Side-chain swaps in a nanobody against YjhB

The target is the ADP-ribose pyrophosphatase YjhB, a NUDIX family protein from Actinomycetes.

Target sequence: MSTRANPTVDVCVLLTREDGRVLLGQRTGTGFADGQFGIPGGHLEEGESVAQGAARELKEEVGVFIDPADLECAHVAHHRNDQGQTRIGFFFTTTRWQGTPTNMEPDLCSGLSWVNPADLSTNTIPYIATIIDRIRSGEVFSVHGWDGAH

Starting nanobody, numbered sequentially along the chain: QVQLVESVGGLVQPGDSLRLSCAASGPPSSFKGAAWFRQVPGKEREFVSHINLFGATLYADSVEGRFTISRDSAKRTVYLQMNTLAPEDTAAYYCAASRSAAFLSSLESDFASWGQGTLVTVSS

Folding the sequences together gives this model.
Amino acid sequence: MSTRANPTVDVCVLLTREDGRVLLGQRTGTGFADGQFGIPGGHLEEGESVAQGAARELKEEVGVFIDPADLECAHVAHHRNDQGQTRIGFFFTTTRWQGTPTNMEPDLCSGLSWVNPADLSTNTIPYIATIIDRIRSGEVFSVHGWDGAH
Amino acid sequence: QVQLVESVGGLVQPGDSLRLSCAASGPPSSFKGAAWFRQVPGKEREFVSHINLFGATLYADSVEGRFTISRDSAKRTVYLQMNTLAPEDTAAYYCAASRSAAFLSSLESDFASWGQGTLVTVSS
């Protein structure tokens, strides 16, 4: 019998201003990378497309409405995290949304910050910093956490 | 919709450098990066370079290593630094606004607004 892979699918959105700055959130109380900045997003749920899931997560986390048709997929990553979990991440971007980004999950996020993607703080999750660097290089796909594991 | 204005081009000698700028104006959140194309009279317009909102770049093979595209995030302005110019670089240079914030393309159809063009002449 074959064993099928069953990775978690992450859906994330880089809200991007015209000046190129992107919105990151600082994690708190999550049990992973707390205190560090990451891209808003979450897990894909049953019954939705990746674009629909990404829009849903941004409404839940930062309170903005995004038409899924306005999302561009900037990058896809195959990631094996530090807990050995295999993930496929869809990293979307958009310059269009309704509403003002607001921290809607203060128990899981200590704040939101507009940052220059070329000049990320050292307090950015290393995997996320790598994804942003790949996007800045024009790469559409990457593999992470499989080095040294074979 | 974005409006684009290129800087004045020029007449230069082979081996010289020249810097073009492209200033964008328009509604908030309408600028997503820009490309340069060029056209020799009587020929099809050809791709030169593209920079997206994140700073990723694409170059035509004929200019890679000699031309550098960049942007000023504060000013809605894209630059084309042209070094080691040769007579074959003589053309009208056009700035074109990106339809996509992330996607890089060499295809004219992926660009929404176009400047009026500026002439660069490299004497032979």

Every structure and outcome here comes from computational prediction, with nothing measured in a lab.

The first candidate, K32E/L53V/F54Y, likely makes the binder far looser than the starting design, our first incumbent. In the incumbent, CDR2 residue Leu53 rests against the target's Thr16 and Glu18, and Phe54 lies among the target's Leu14, Thr16, Thr93, Ile135 and Arg136. Lys32, in CDR1, only grazes target Thr95. The candidate reverses a charge, shortens one side chain and adds a hydroxyl to another, and it cannot be placed reliably on the target. No single swap can be blamed, and none is kept.

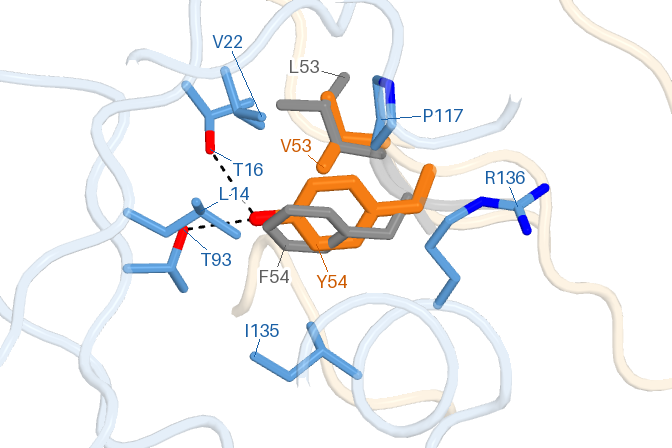
F54Y and L53V near target Leu14, Thr16, Thr93, Ile135 and Arg136, with old side chains gray, new ones orange and target residues blue. Only one of the repeated predictions is pictured each time, with dashes for its possible hydrogen bonds; some don't hold up in repeat predictions, and the text doesn't count them.

The P27I/F54V/F103Y variant is one to drop, as it is predicted to bind far worse. Again no dependable complex emerges. The binder's Pro27 and Phe103 only brush target Glu18 and Glu72, respectively, so suspicion falls on Phe54. Valine is hydrophobic but probably too short to span the surface that the ring covers, although this candidate does not test that swap alone.

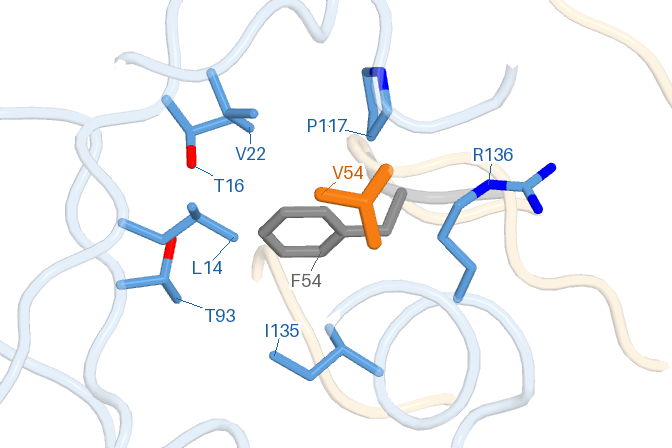
F54V among target Leu14, Thr16, Val22, Thr93, Ile135 and Arg136.

According to the prediction, P28Y makes the binder worse at holding the target. Pro28, in CDR1, sits at the fringe of target Glu18. The tyrosine finds no lasting contact, and neighboring Ser29 loses its backbone hydrogen bond to Glu18. A bulky ring may unsettle the loop while offering nothing in return, so proline stays.

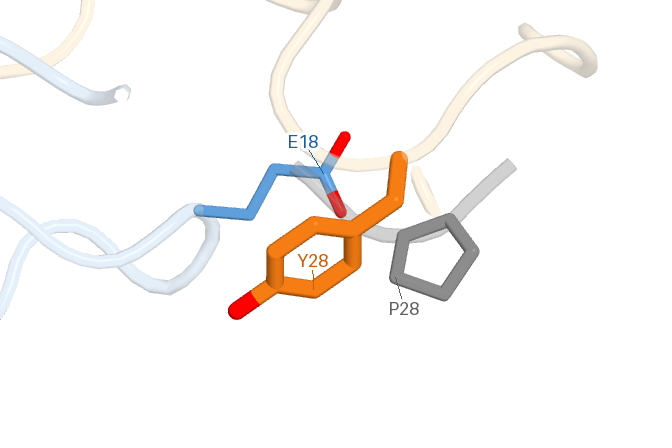
P28Y beside target Glu18.

A56G likely makes the binder tighter than the incumbent. Ala56, in CDR2, forms a backbone-to-backbone hydrogen bond with target Arg136, whereas glycine hardly meets that residue. The gains lie elsewhere in the binder: Asn52 now hydrogen-bonds to the Arg136 backbone, Phe54 reaches target Val22, and Ser29 settles against target Thr95. Glycine permits backbone angles that alanine disfavors, which may let the loop seat itself better. This candidate becomes the incumbent.

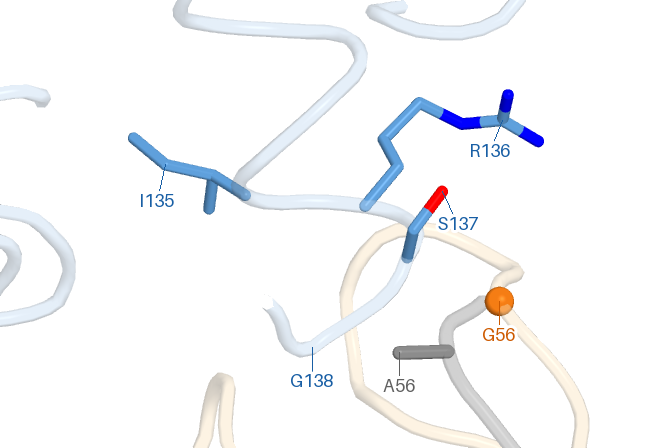
A56G beside target Ile135, Arg136, Ser137 and Gly138.

The L53I/F54Y/L58K variant is a keeper, expected to bind better than the incumbent. The binder's Ile53 retains leucine's contacts with target Thr16 and Glu18 but gives up Gly20. Tyr54 lies against the target's Leu14, Thr16, Val22, Pro117, Ile135 and Arg136, keeps a backbone hydrogen bond to Arg136, and adds hydrogen bonds to Thr16 and Thr93. Binder position 58 makes no sustained contact before or after. Two contacts go: the backbone bond from binder Phe31 to target Glu18, and the fit of binder Ala102 against target Ala74.

Tyrosine seems well matched to this site, offering a ring to the hydrophobic residues and a hydroxyl to the threonines. Still, the three swaps share the credit, and all are carried forward. F54Y also appeared in the first candidate, so its companions or the surrounding loop evidently matter.

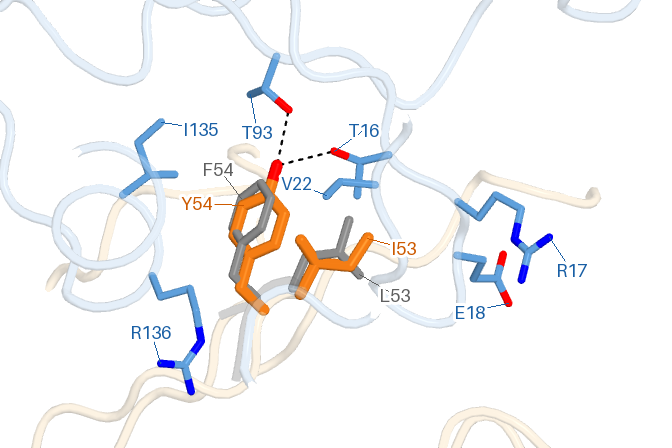
F54Y and L53I near target Thr16, Glu18, Val22, Thr93, Ile135 and Arg136.

By the prediction, Y54E leaves the binder far worse at holding the target. The tyrosine's broad ring contact and threonine hydrogen bonds give way to a complex too uncertain to interpret. Glutamate can accept hydrogen bonds, but burying its charge beside the target's Leu14, Val22 and Ile135 would probably be costly. Tyr54 stays.

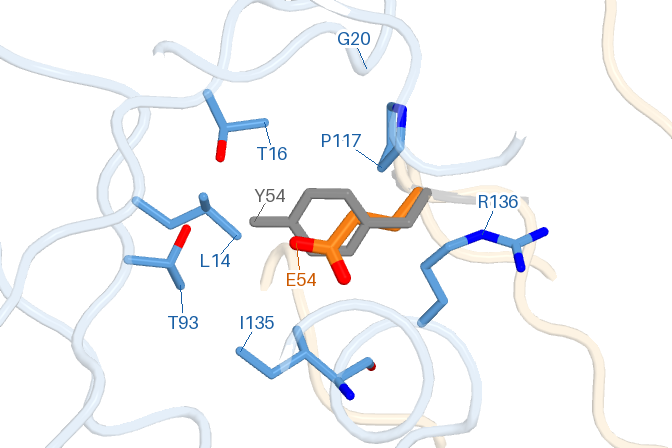
Y54E laid onto the earlier design's pose, near target Leu14, Thr16, Thr93, Ile135 and Arg136.

A102L likely gives a far looser binder than the incumbent. Ala102, in CDR3, hydrogen-bonds through its backbone to target Glu72. Leucine reaches target Ala74 but loses that bond. Farther away, binder Asn52 loses its bond to target Arg136, binder Ser29 loses its bond to target Thr95, and Tyr54 leaves target Leu14. The binder's Lys32 also comes near the target's like-charged Arg96. The larger side chain seems to push the whole binder out of position, and it is rejected.

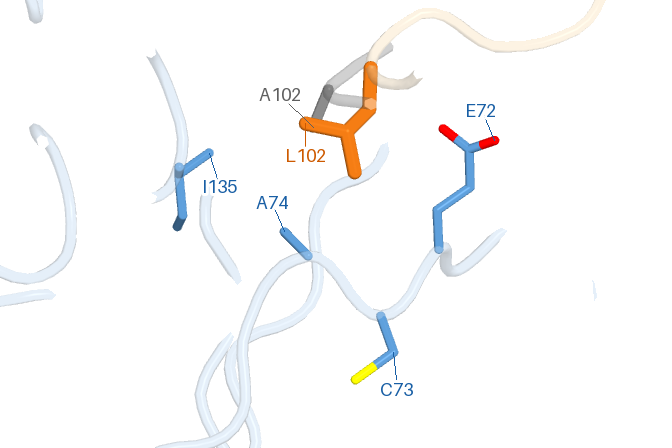
A102L beside target Glu72, Cys73, Ala74 and Ile135.

The S29V variant brings no real gain or loss in predicted binding. The binder's Ser29 makes backbone hydrogen bonds to target Glu18 and Thr95, while valine only skims Glu18. Since both bonds can go without a clear penalty, they probably contribute little, and the loss of the Glu18 bond is unlikely to explain the P28Y result by itself. The incumbent stands.

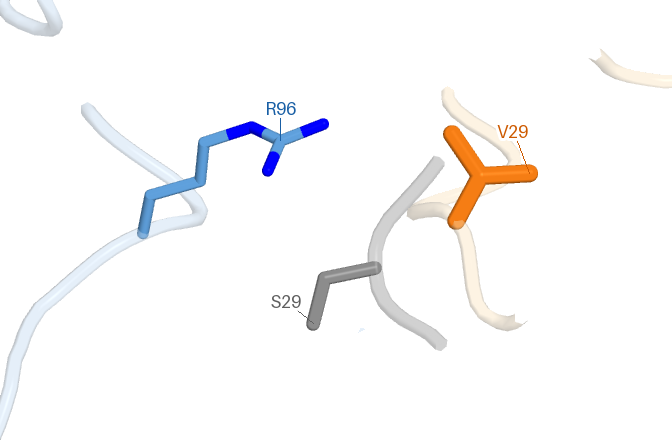
S29V near target Arg96, with the old binder laid onto the new pose.

Y54R is predicted to make the binder far worse at holding the target. Where tyrosine fits among hydrophobic residues and bonds to the target's Thr16 and Thr93, arginine yields no trustworthy arrangement of the two proteins. Both charges have now fared badly here, which suggests that the site needs an uncharged ring more than any particular electrostatic partner. The swap is discarded.

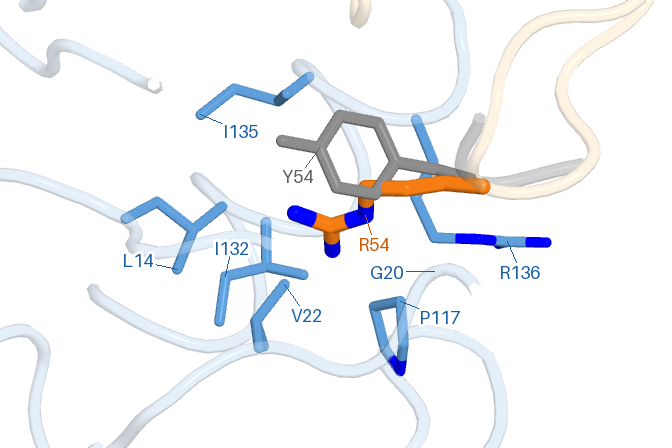
Y54R laid onto the earlier design's pose, near target Leu14, Val22, Pro117, Ile135 and Arg136.

S30D/F31L/Y54N likely loosens the binder greatly relative to the incumbent. Beforehand, the binder's Ser30 makes a backbone hydrogen bond to target Glu18, and Phe31 lies at that residue's edge. Afterward, no credible binding position is found. Asparagine is probably too small and polar to replace the Tyr54 ring, and Asp30 could repel Glu18. These effects cannot be separated, and all three swaps are set aside.

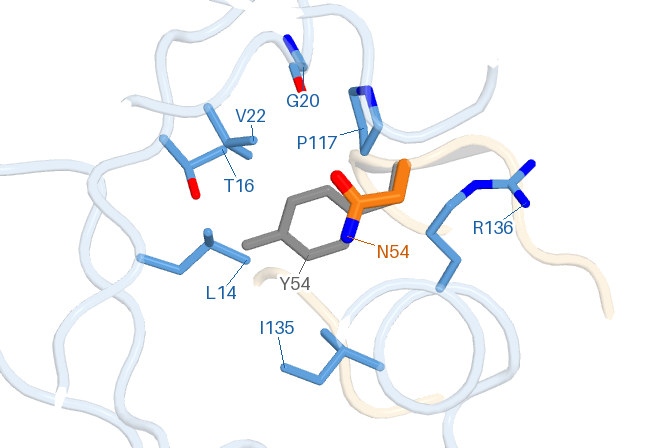
Y54N laid onto the earlier design's pose, near target Leu14, Thr16, Val22, Ile135 and Arg136.

The I53R variant is dropped, with far worse predicted binding. The binder's Ile53 sits snugly against target Thr16 and Glu18. Arginine might seem a natural partner for that glutamate, yet it makes only glancing contact with target Thr16 and Thr95. Two framework contacts vanish: the salt bridge from Arg76 to target Glu18 and the hydrogen bond from Arg71 to its backbone. Ser29 also loses its bond to Thr95.

New contacts from binder Gly56 to target Arg136 and from binder Ala102 to target Ala74 do not compensate. A plausible reading is that Glu18 already has positive partners, and another long, charged side chain disrupts them.

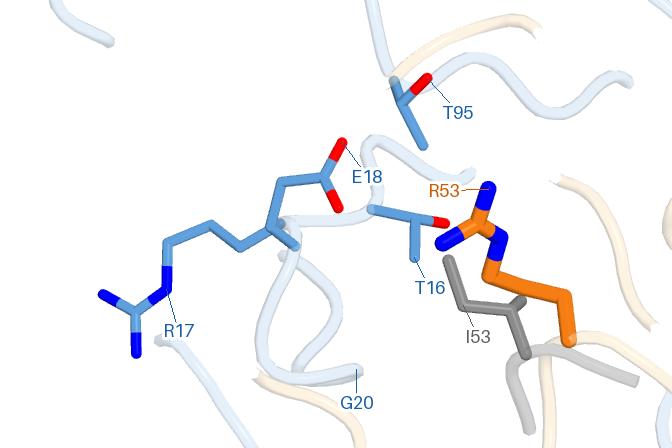
I53R near target Thr16, Arg17, Glu18, Gly20 and Thr95.

According to the prediction, P28Q makes the binder no better or worse at holding the target. Glutamine, like proline, has only marginal contact with target Glu18. The loop apparently does not depend on proline's rigidity, and it accepts a flexible polar side chain more readily than tyrosine. With no advantage, the swap is not adopted.

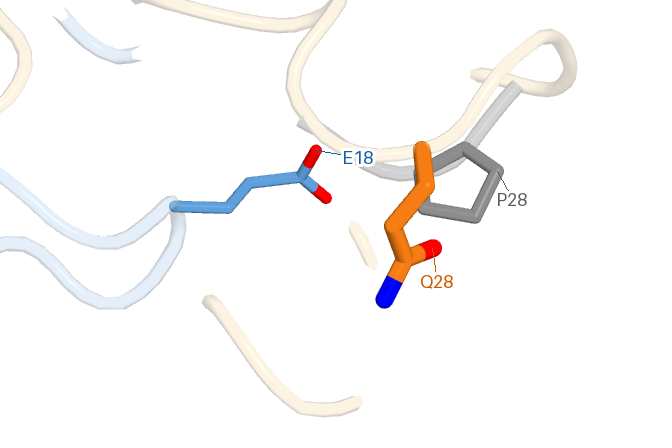
P28Q beside target Glu18.

A101I likely makes a tighter binder than the incumbent. Ala101, in CDR3, contributes a backbone hydrogen bond to target Glu72. Isoleucine preserves it and also nestles against the target's Glu72, Thr93, Thr94 and Thr95, at the price of the bond from binder Ser29 to Thr95. Threonine and glutamate both have nonpolar carbons, and the branched side chain probably covers surface that alanine leaves unused. This candidate is the new incumbent.

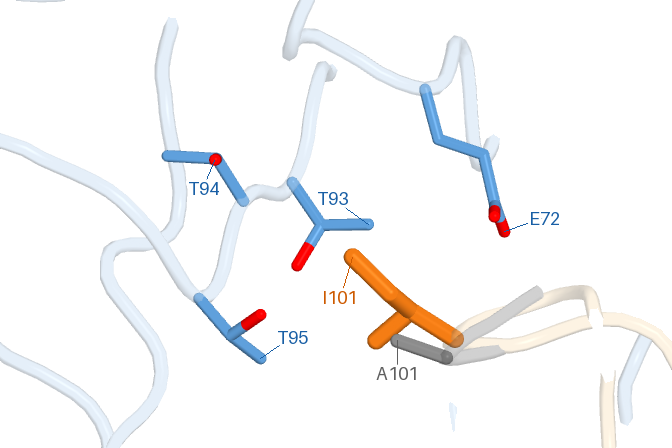
A101I against target Glu72, Thr93, Thr94 and Thr95.

The A102L variant, now built alongside Ile101, is one to drop, with much weaker predicted binding. Leucine contacts target Ala74 and Thr93, and binder Phe31 moves against target Glu18, but the backbone bond from position 102 to target Glu72 is again lost. The binder's Asn52 and Tyr54 both lose hydrogen bonds to target Arg136, and Tyr54 leaves target Pro117. The same result in two backgrounds suggests that position 102 has little room to grow, unlike its neighbor.

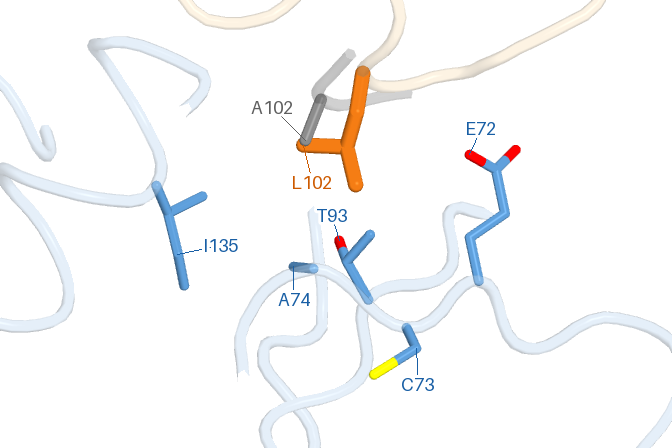
A102L near target Glu72, Cys73, Ala74, Thr93 and Ile135.

P28E is predicted to leave the binder's hold on the target about the same. Old and new side chains alike only brush target Glu18. Two glutamates could repel, but the new one presumably remains exposed enough to water to avoid a penalty. Proline is retained.

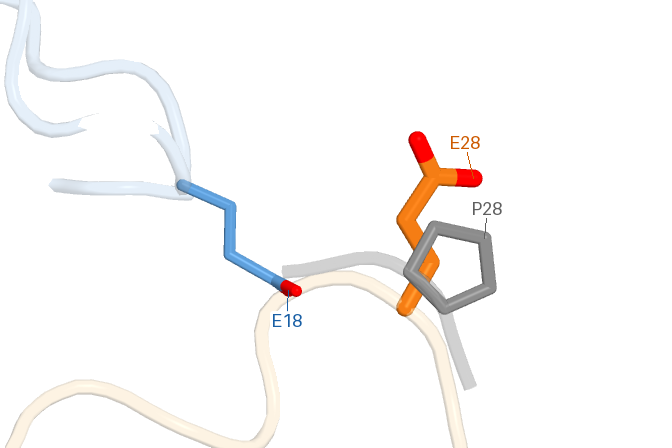
P28E beside target Glu18.

F31L likely makes the binder neither tighter nor looser than the incumbent. Phenylalanine and leucine at this CDR1 position both have little contact with target Glu18, and the backbone bond from binder Ser29 to Glu18 disappears without evident cost. The swap is not kept. Its neutrality here suggests that the trouble with S30D/F31L/Y54N came from the other two swaps.

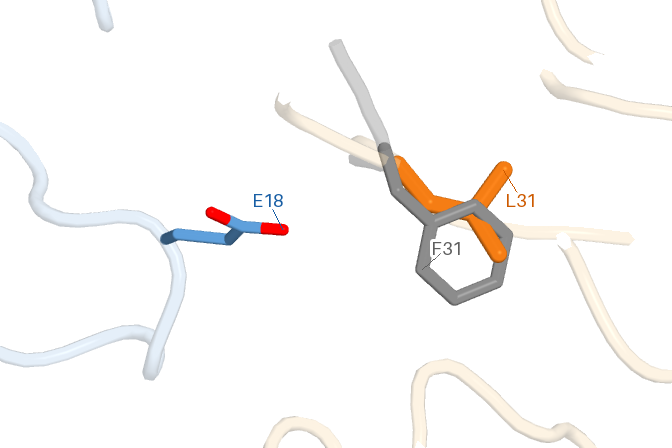
F31L beside target Glu18.

The best design overall carries L53I/F54Y/A56G/L58K/A101I. It is predicted to bind far better than the starting nanobody, and its interface is modelled with confidence.

Final sequence: QVQLVESVGGLVQPGDSLRLSCAASGPPSSFKGAAWFRQVPGKEREFVSHINIYGGTKYADSVEGRFTISRDSAKRTVYLQMNTLAPEDTAAYYCAASRSIAFLSSLESDFASWGQGTLVTVSS

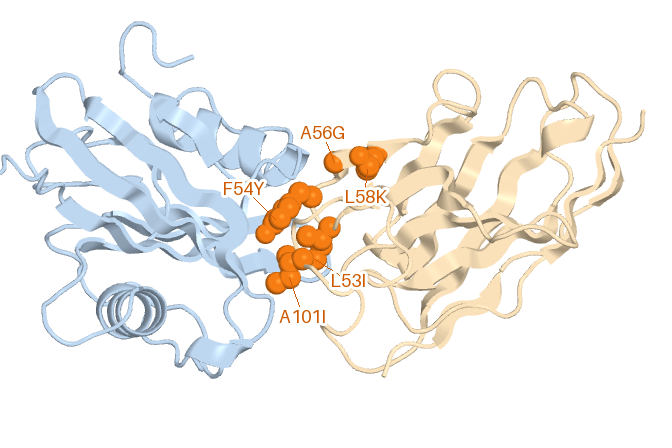
The whole final complex, with the target pale blue, the binder pale orange and side chains that differ from the start shown as orange spheres.

The predictions favor an aromatic ring at binder position 54, against the target's Leu14, Val22, Pro117, Ile135 and Arg136. Tyrosine serves in the best design, where it also bonds to target Thr16 and Thr93. Around it, they favor leucine or isoleucine at 53 and glycine at 56, with Asn52 bonding to the target's Arg136 backbone and framework Arg71 and Arg76 holding target Glu18.

In CDR3, the predictions favor isoleucine at 101 against target Thr93 through Thr95, and a small residue such as alanine at 102, with binder residues 100 through 102 all hydrogen-bonding to target Glu72. CDR1 positions 28, 29 and 31 tolerate some swaps but show no gain from those tried. The changes to avoid are a charge or a small side chain at 54, arginine at 53, leucine at 102 and tyrosine at 28.